# Mutating a minibinder against adenosylcobinamide kinase

The starting design was a helical minibinder of 82 residues, set against adenosylcobinamide kinase from Eubacteriales. Its first helix lay across an acidic surface with a few hydrophobic side chains, supported by its second and fourth helices. Every structure and binding effect described here was computed, not measured.

Target: MILIIGGAYCGKENFAREYFSVHPVDCTPEEALNAPAILNLHEILWTILELGESTDAYIEQLIMQNPEAVILCDEIGMGVVPVDCLERLWREATGRACYELAKNAEKVIRVVCGIPVFLKD

Starting binder: GDFSKLDFKTVYYLFRRYAKRYGKDSREELKELREEFKKAYKEKSEESLKKLRKIVLKFYNILEKNGGSKKDLKFLKKFINN

Backbone model:
Amino acid sequence: MILIIGGAYCGKENFAREYFSVHPVDCTPEEALNAPAILNLHEILWTILELGESTDAYIEQLIMQNPEAVILCDEIGMGVVPVDCLERLWREATGRACYELAKNAEKVIRVVCGIPVFLKD
Amino acid sequence: GDFSKLDFKTVYYLFRRYAKRYGKDSREELKELREEFKKAYKEKSEESLKKLRKIVLKFYNILEKNGGSKKDLKFLKKFINN
């Protein structure tokens, strides 16, 4: 498993294509369970939270079912604390998800302004 | 039907996927339908399951008319018929 994080539009997709020779795609929650490269984990988590479902349970399932995935995820809440309750839950859920994924990943990369920073290699 | 066998997360995500693709009028229609779906899902009753199937049928018809992928259309049809 490979985890690639960074801000929106930071160059994560281009980095994944160039460095890992993968093509991250927009996945539904079902599709992500067997996709080689997932573009949009943060959007999947938002969808799950909007329905009042467990993001922790989903991440556990993702780790078990797709352990070789290249996962791209936006870093949520790199700035001021949002006033909206759902956005706060999303910030927290995304953070917990990335923490759990990083434990299971062989590599963790943060992309900043198109520049990769290898946090776990 | 059985709530545990239906993939409500994937249906709800598909509203987002297609709202991004379509022009303003269809996007607003999908947003309204998504909110109806969310409200009905949170009721978690036998009556809400009937509402959910009707909502997904409307969604299916919008996608079929405006150009949804064959995979997504097949998925929605299975949801309606389950």

The binder's Tyr13 sat centrally, hydrogen bonding to target Asp26, Asn40 and Glu43. Its Tyr12 and Tyr41 leaned on target Leu51, while Arg16, Arg17 and Lys20 paired with nearby carboxylates. Each round mutated the baseline, the best binder so far.

## Round 1: Tyr12 to Gln, Arg16 to Ser, Arg17 to Asn, Lys20 to Arg

Predicted binding was much weaker with Tyr12 to Gln, Arg16 to Ser, Arg17 to Asn and Lys20 to Arg, and no reliable pose emerged. Arg16 had formed a salt bridge with target Glu43, and Arg17 with target Asp26 and Glu31. Short, neutral replacements could not supply that charge, though the combination prevented blaming any single mutation.

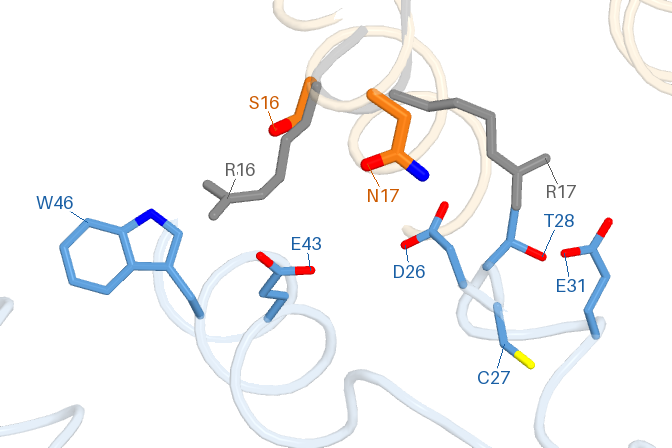
Arg16 to Ser and Arg17 to Asn, laid onto the earlier pose near target Asp26, Glu31 and Glu43, with old side chains gray, new ones orange and target residues blue. Here and below, any dashes link polar atoms that lie close in one sampled model; the text follows the consensus of the predictions, so the two can differ.

## Round 2: Tyr12 to Leu, Arg16 to Lys, Arg17 to Lys, Lys42 to Leu

Combining Tyr12 to Leu, Arg16 to Lys, Arg17 to Lys and Lys42 to Leu ranked far worse, again without a trustworthy pose. Keeping the first helix's charge was not enough. Leucines could not reproduce Tyr12's hydrogen bond to target Glu50, or Lys42's to that residue's backbone.

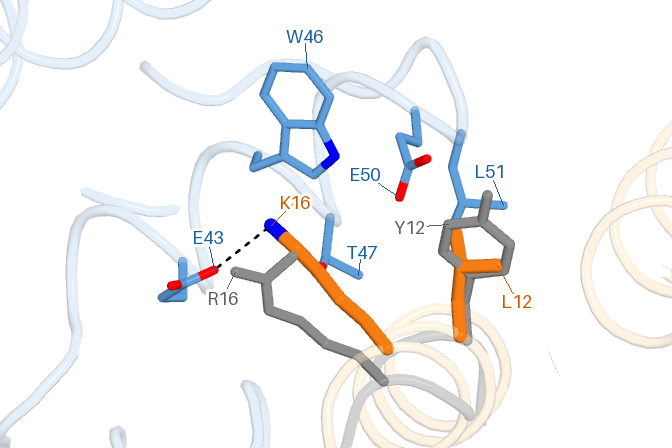
Tyr12 to Leu and Arg16 to Lys beside target Glu43, Thr47, Glu50 and Leu51.

## Round 3: Thr10 to Tyr, Tyr12 to His, Arg16 to Val, Lys44 to His

The variant with Thr10 to Tyr, Tyr12 to His, Arg16 to Val and Lys44 to His came out far behind in the prediction. It docked differently. Tyr10 lacked threonine's hydrogen bond to the target's Glu30 backbone, and His12 retained only its packing against target Leu51. Val16 and His44 gave up salt bridges to target Glu43 and Glu53, respectively.

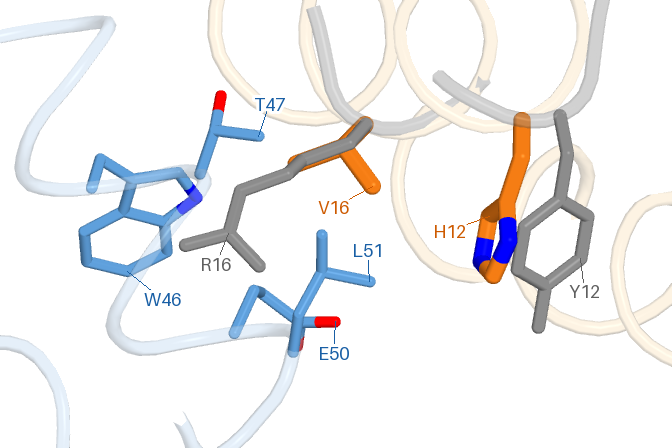
Arg16 to Val and Tyr12 to His near target Thr47, Glu50 and Leu51, with the old binder laid onto the new pose.

## Round 4: Phe8 to Trp, Tyr41 to Thr

Phe8 to Trp with Tyr41 to Thr ranked much worse. Phe8 had only grazed target Leu51, whereas Tyr41 had rested on target Leu51 and Glu53 and hydrogen bonded to the latter. Neither replacement kept a steady contact, threonine presumably being too short.

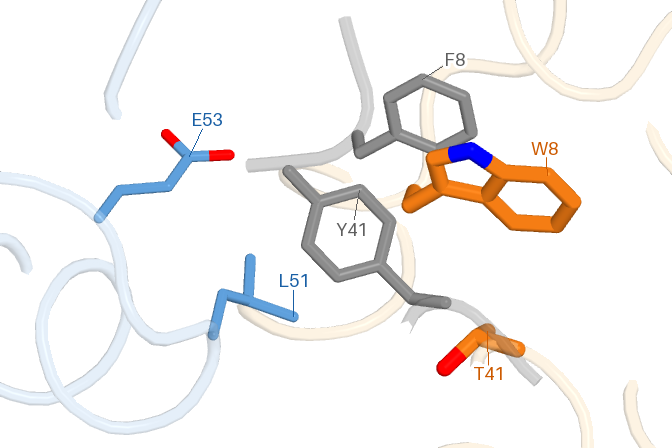
Tyr41 to Thr and Phe8 to Trp near target Leu51 and Glu53.

## Round 5: Lys38 to Ser

Lys38 to Ser alone left predicted binding far weaker. The second-helix lysine had merely brushed target Glu50, and serine gained a hydrogen bond to its backbone. However, the binder's Thr10 and Tyr13 lost their bonds to target Glu30 and Glu43, suggesting that the new contact came at the first helix's expense.

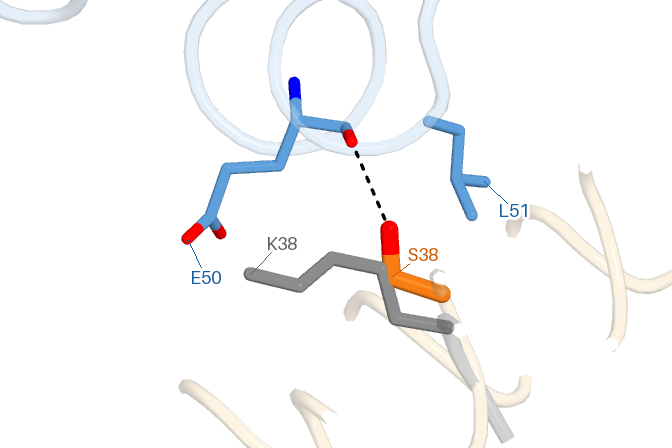
Lys38 to Ser beside target Glu50 and Leu51.

## Round 6: Tyr12 to Leu, Arg17 to Lys

Together, Tyr12 to Leu and Arg17 to Lys ranked far worse and yielded no dependable pose. This subset of round 2 was thus enough for a large loss. Tyrosine's ring and hydroxyl against target Thr47, Glu50 and Leu51 may have mattered, as may arginine's broad guanidinium between target Asp26 and Glu31.

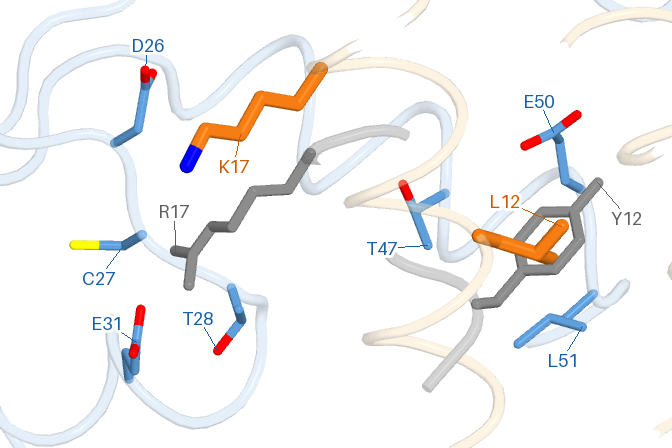
Tyr12 to Leu and Arg17 to Lys near target Asp26, Glu31, Thr47, Glu50 and Leu51.

## Round 7: Tyr41 to His

With only Tyr41 to His, the design fell far behind in the prediction. Histidine held no steady contact with the target, and new salt bridges elsewhere did not compensate. A smaller, more polar ring seemed poorly suited to covering target Leu51.

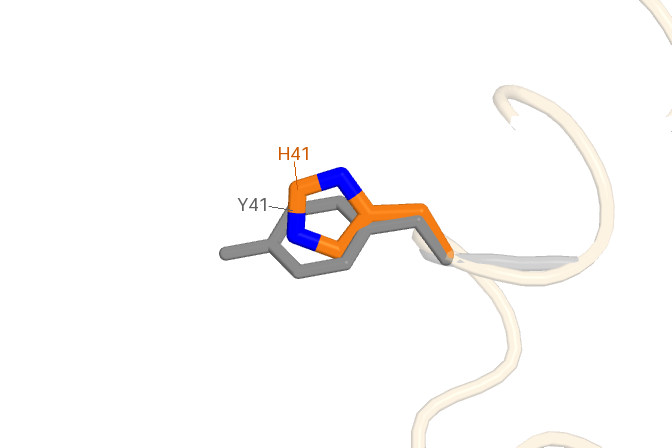
Tyr41 to His, with the old binder laid onto the new pose and no target residue close enough to draw.

## Round 8: Thr10 to Ser

Thr10 to Ser ranked better and became the baseline. Serine kept the hydrogen bond to the target's Glu30 backbone while giving up packing on target Thr28. The binder's Lys9 and Lys38 gained packing on target Glu53 and Leu51, respectively. Dropping the methyl group may have let the helix settle more comfortably.

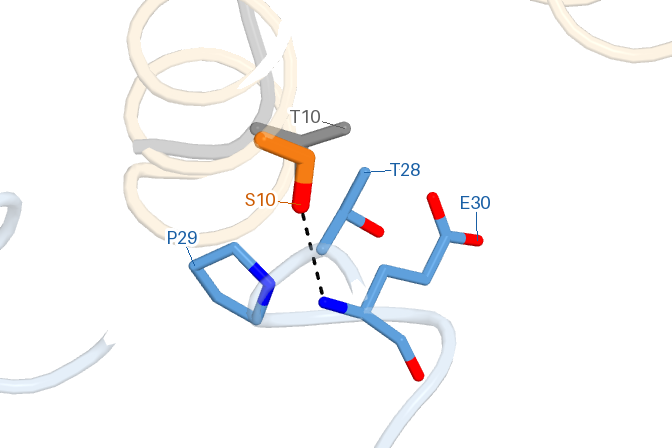
Thr10 to Ser beside target Thr28, Pro29 and Glu30.

## Round 9: Arg16 to Met, Lys20 to Arg, Lys38 to Tyr, Tyr41 to Phe

Predicted binding was far weaker after Arg16 to Met, Lys20 to Arg, Lys38 to Tyr and Tyr41 to Phe. Met16 traded the salt bridge with target Glu43 for packing on target Trp46, although Arg20 preserved its own bridge. Tyr38 lay against target Leu51, but Phe41 scarcely reached it and the binder's Lys42 let go, so both helices lost some hold.

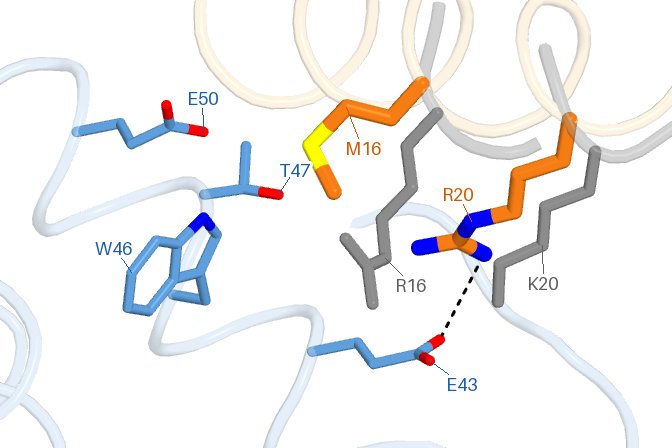
Arg16 to Met and Lys20 to Arg near target Glu43 and Trp46.

## Round 10: Ser10 to Leu, Lys20 to Tyr

Ser10 to Leu plus Lys20 to Tyr ranked much worse, with no credible pose. Leucine had no hydroxyl for the target's Glu30 backbone, and tyrosine no charge for target Glu43. Either could have contributed.

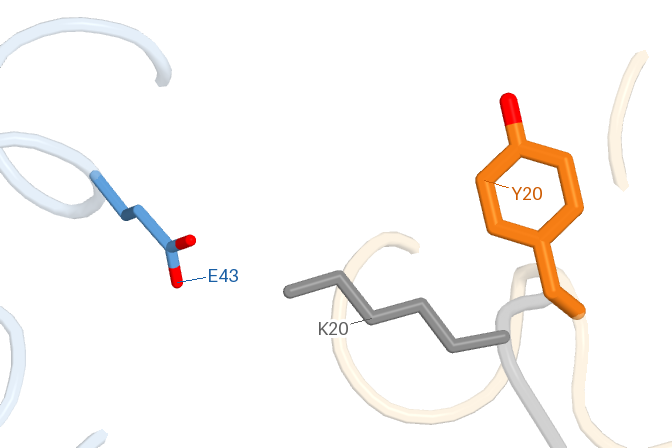
Lys20 to Tyr near target Glu43, with the variant laid onto the earlier pose.

## Round 11: Lys5 to Val, Tyr12 to Leu, Tyr13 to Phe, Ser48 to Gly

Lys5 to Val, Tyr12 to Leu, Tyr13 to Phe and Ser48 to Gly together came out far behind in the prediction. Much of the packing survived, but polar contacts did not. Phe13 lost the hydrogen bonds to target Asp26, Asn40 and Glu43, Leu12 the bond to target Glu50, and Val5 the salt bridge to target Glu53. Position 48 lay off the interface. Shape alone appeared insufficient here.

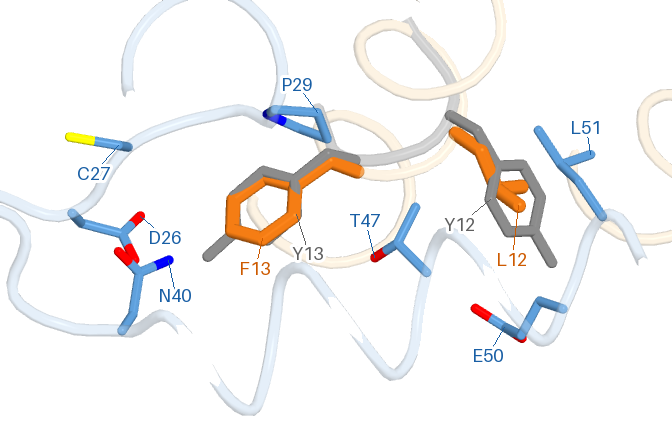
Tyr13 to Phe and Tyr12 to Leu near target Asp26, Asn40, Thr47 and Glu50.

## Round 12: Lys9 to Ile, Lys20 to Arg, Tyr41 to Phe, Lys42 to Phe

Predicted binding was stronger with Lys9 to Ile, Lys20 to Arg, Tyr41 to Phe and Lys42 to Phe, and all were carried forward. Ile9 reached target Ile48 as well as Leu51 and Glu53, and both phenylalanines packed against target Leu51. The hydrogen bonds from positions 41 and 42 disappeared, as did position 20's salt bridge. Better burial of the hydrophobic patch plausibly outweighed those losses, though no mutation could be credited alone.

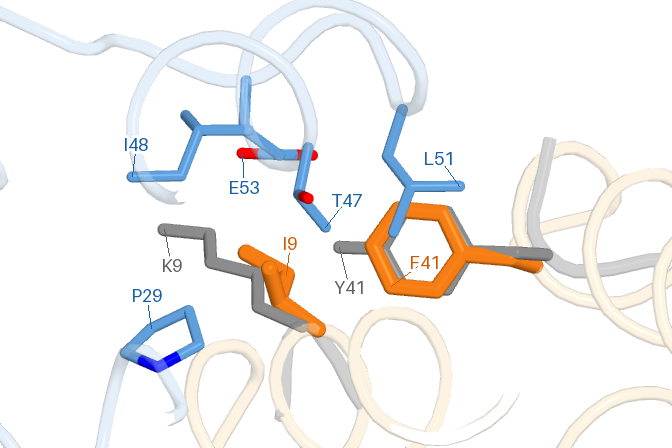
Lys9 to Ile and Tyr41 to Phe around target Ile48, Leu51 and Glu53.

## Round 13: Lys38 to Glu, Phe42 to Tyr

The pairing of Lys38 to Glu and Phe42 to Tyr ranked worse. Tyr42 exchanged packing for hydrogen bonds to target Glu53 and the Leu51 backbone, and the binder's Phe41 slipped off Leu51. Glu38 still touched that leucine but brought negative charge to an acidic surface, which may also have hurt.

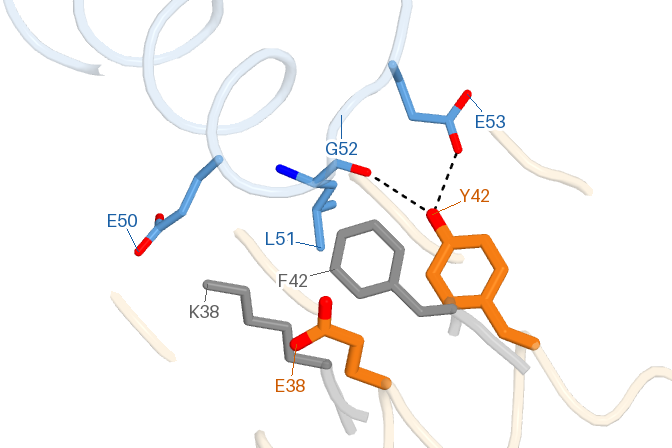
Phe42 to Tyr and Lys38 to Glu near target Glu50, Leu51 and Glu53.

## Round 14: Phe8 to Met, Leu73 to Ile

Phe8 to Met with Leu73 to Ile came out ahead in the prediction, giving a new baseline. Neither position touched the target steadily before or after, and a little packing was lost elsewhere, so the contacts did not explain the gain.

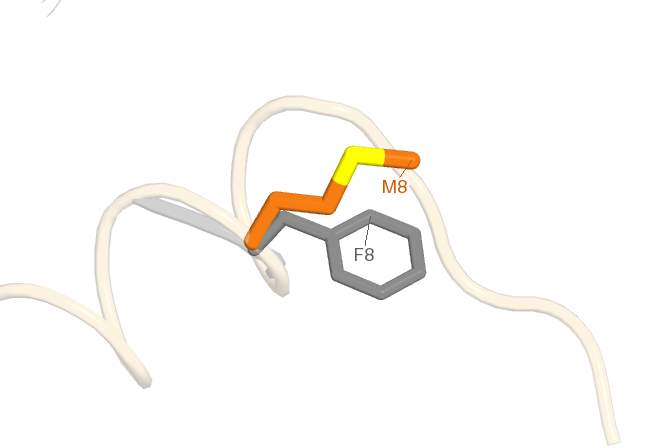
Phe8 to Met, with no target residue close enough to draw.

## Round 15: Phe41 to Tyr

The reversion of Phe41 to Tyr ranked about the same and was not kept. It restored the hydrogen bond to target Glu53 with the same packing, implying that the ring mattered more than the hydroxyl.

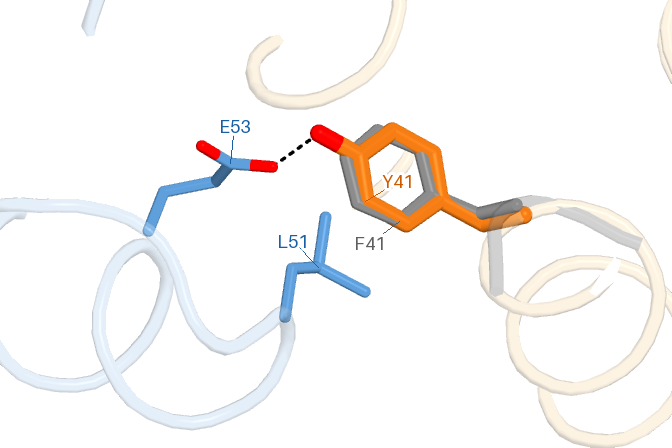
Phe41 to Tyr against target Leu51 and Glu53.

## Round 16: Phe41 to Leu

Phe41 to Leu weakened predicted binding. Leucine still met target Leu51 but no longer Glu53, which also lost its salt bridge with the binder's Lys44. Spanning both target residues seemed to require a large ring.

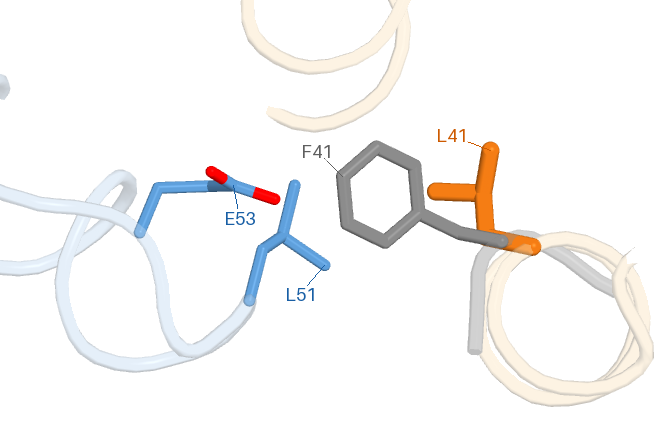
Phe41 to Leu near target Leu51 and Glu53.

## Round 17: Leu14 to Met

Leu14 to Met left the prediction essentially level, and the baseline stood. Both side chains rested on target Thr28, a contact that apparently accepted either hydrophobic shape.

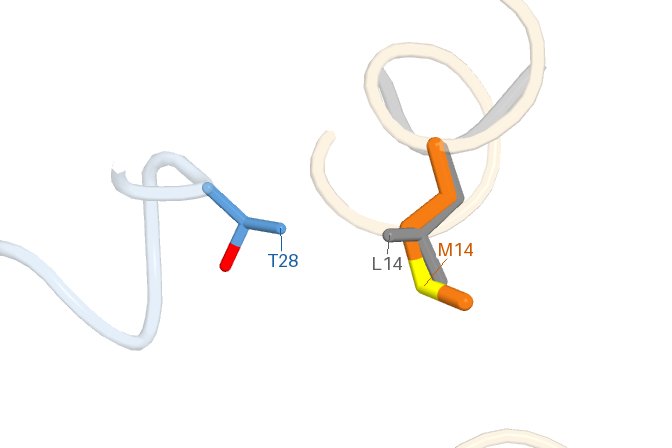
Leu14 to Met beside target Thr28.

## Round 18: Ile9 to Val, Arg17 to Glu

Ile9 to Val combined with Arg17 to Glu ranked worse. Valine stayed on the hydrophobic patch, but Glu17 replaced the salt bridges to target Asp26 and Glu31 with like charges near target Asp26 and Glu43. The binder's Tyr13 also lost its bond to Glu43. Charge reversal was the likelier cause, though it was not isolated.

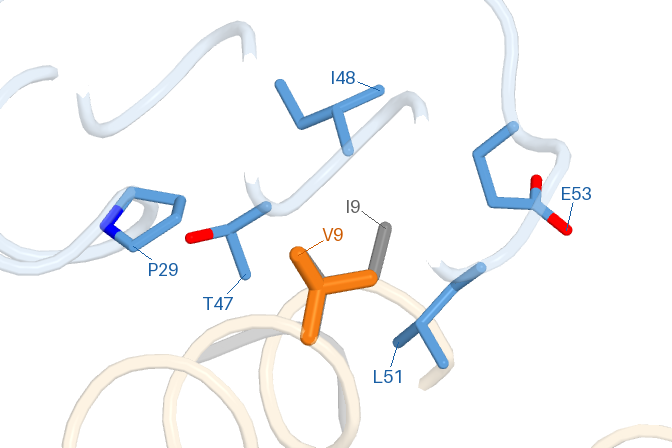
Ile9 to Val near target Pro29, Thr47, Ile48 and Leu51.

## Round 19: Ile9 to Phe, Arg16 to Lys

Predicted binding hardly changed with Ile9 to Phe and Arg16 to Lys, and neither was kept. Phe9 covered the same target residues as isoleucine. Lys16 lost the salt bridge to target Glu43, but the binder's Arg20 picked it up, perhaps compensating.

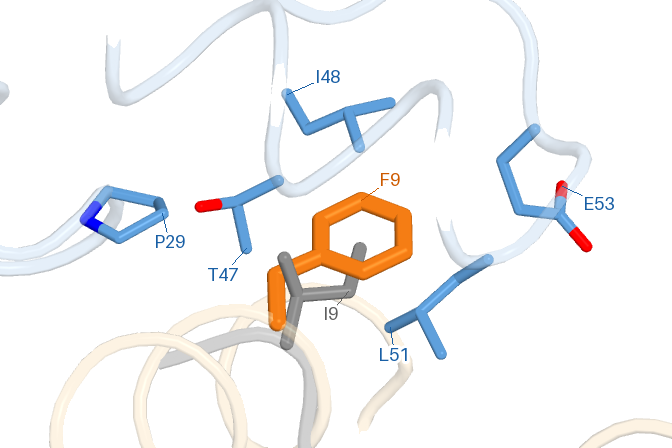
Ile9 to Phe against target Pro29, Ile48, Leu51 and Glu53.

## The final design and what the target wants

The best design came from round 14 and ranked far better than the start, with a confidently predicted interface. It carried Phe8 to Met, Lys9 to Ile, Thr10 to Ser, Lys20 to Arg, Tyr41 to Phe, Lys42 to Phe and Leu73 to Ile.

Final binder: GDFSKLDMISVYYLFRRYARRYGKDSREELKELREEFKKAFFEKSEESLKKLRKIVLKFYNILEKNGGSKKDIKFLKKFINN

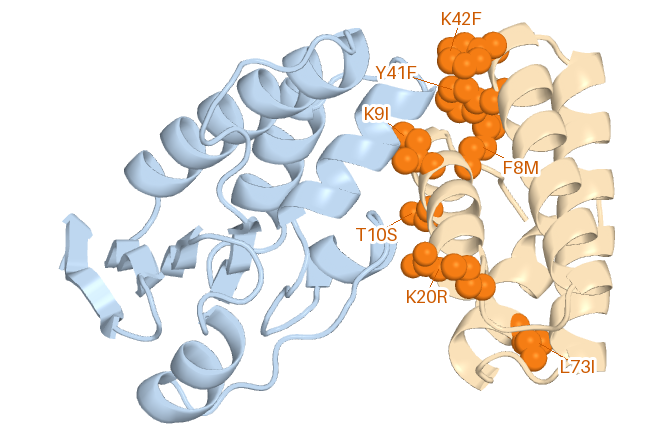
The final complex, with the target pale blue, the binder pale orange and side chains that differ from the start as orange spheres.

The predictions favored hydrophobic cover around target Ile48 and Leu51: isoleucine or phenylalanine at binder position 9, phenylalanine or tyrosine at 41, and phenylalanine at 42. Beside that patch, they favored a small hydroxyl side chain at 10 for the target's Glu30 backbone, and tyrosines at 12 and 13 that both pack and hydrogen bond. Positive charge suited the acidic surroundings, with Arg17 facing target Asp26 and Glu31, and an arginine at 16 or 20 reaching target Glu43.

The changes to avoid were smaller side chains at 41 and serine at 38. Bulk at 10, replacement of either central tyrosine, and acidic residues at 17 or 38 also looked unfavorable, although these were tested only in combinations.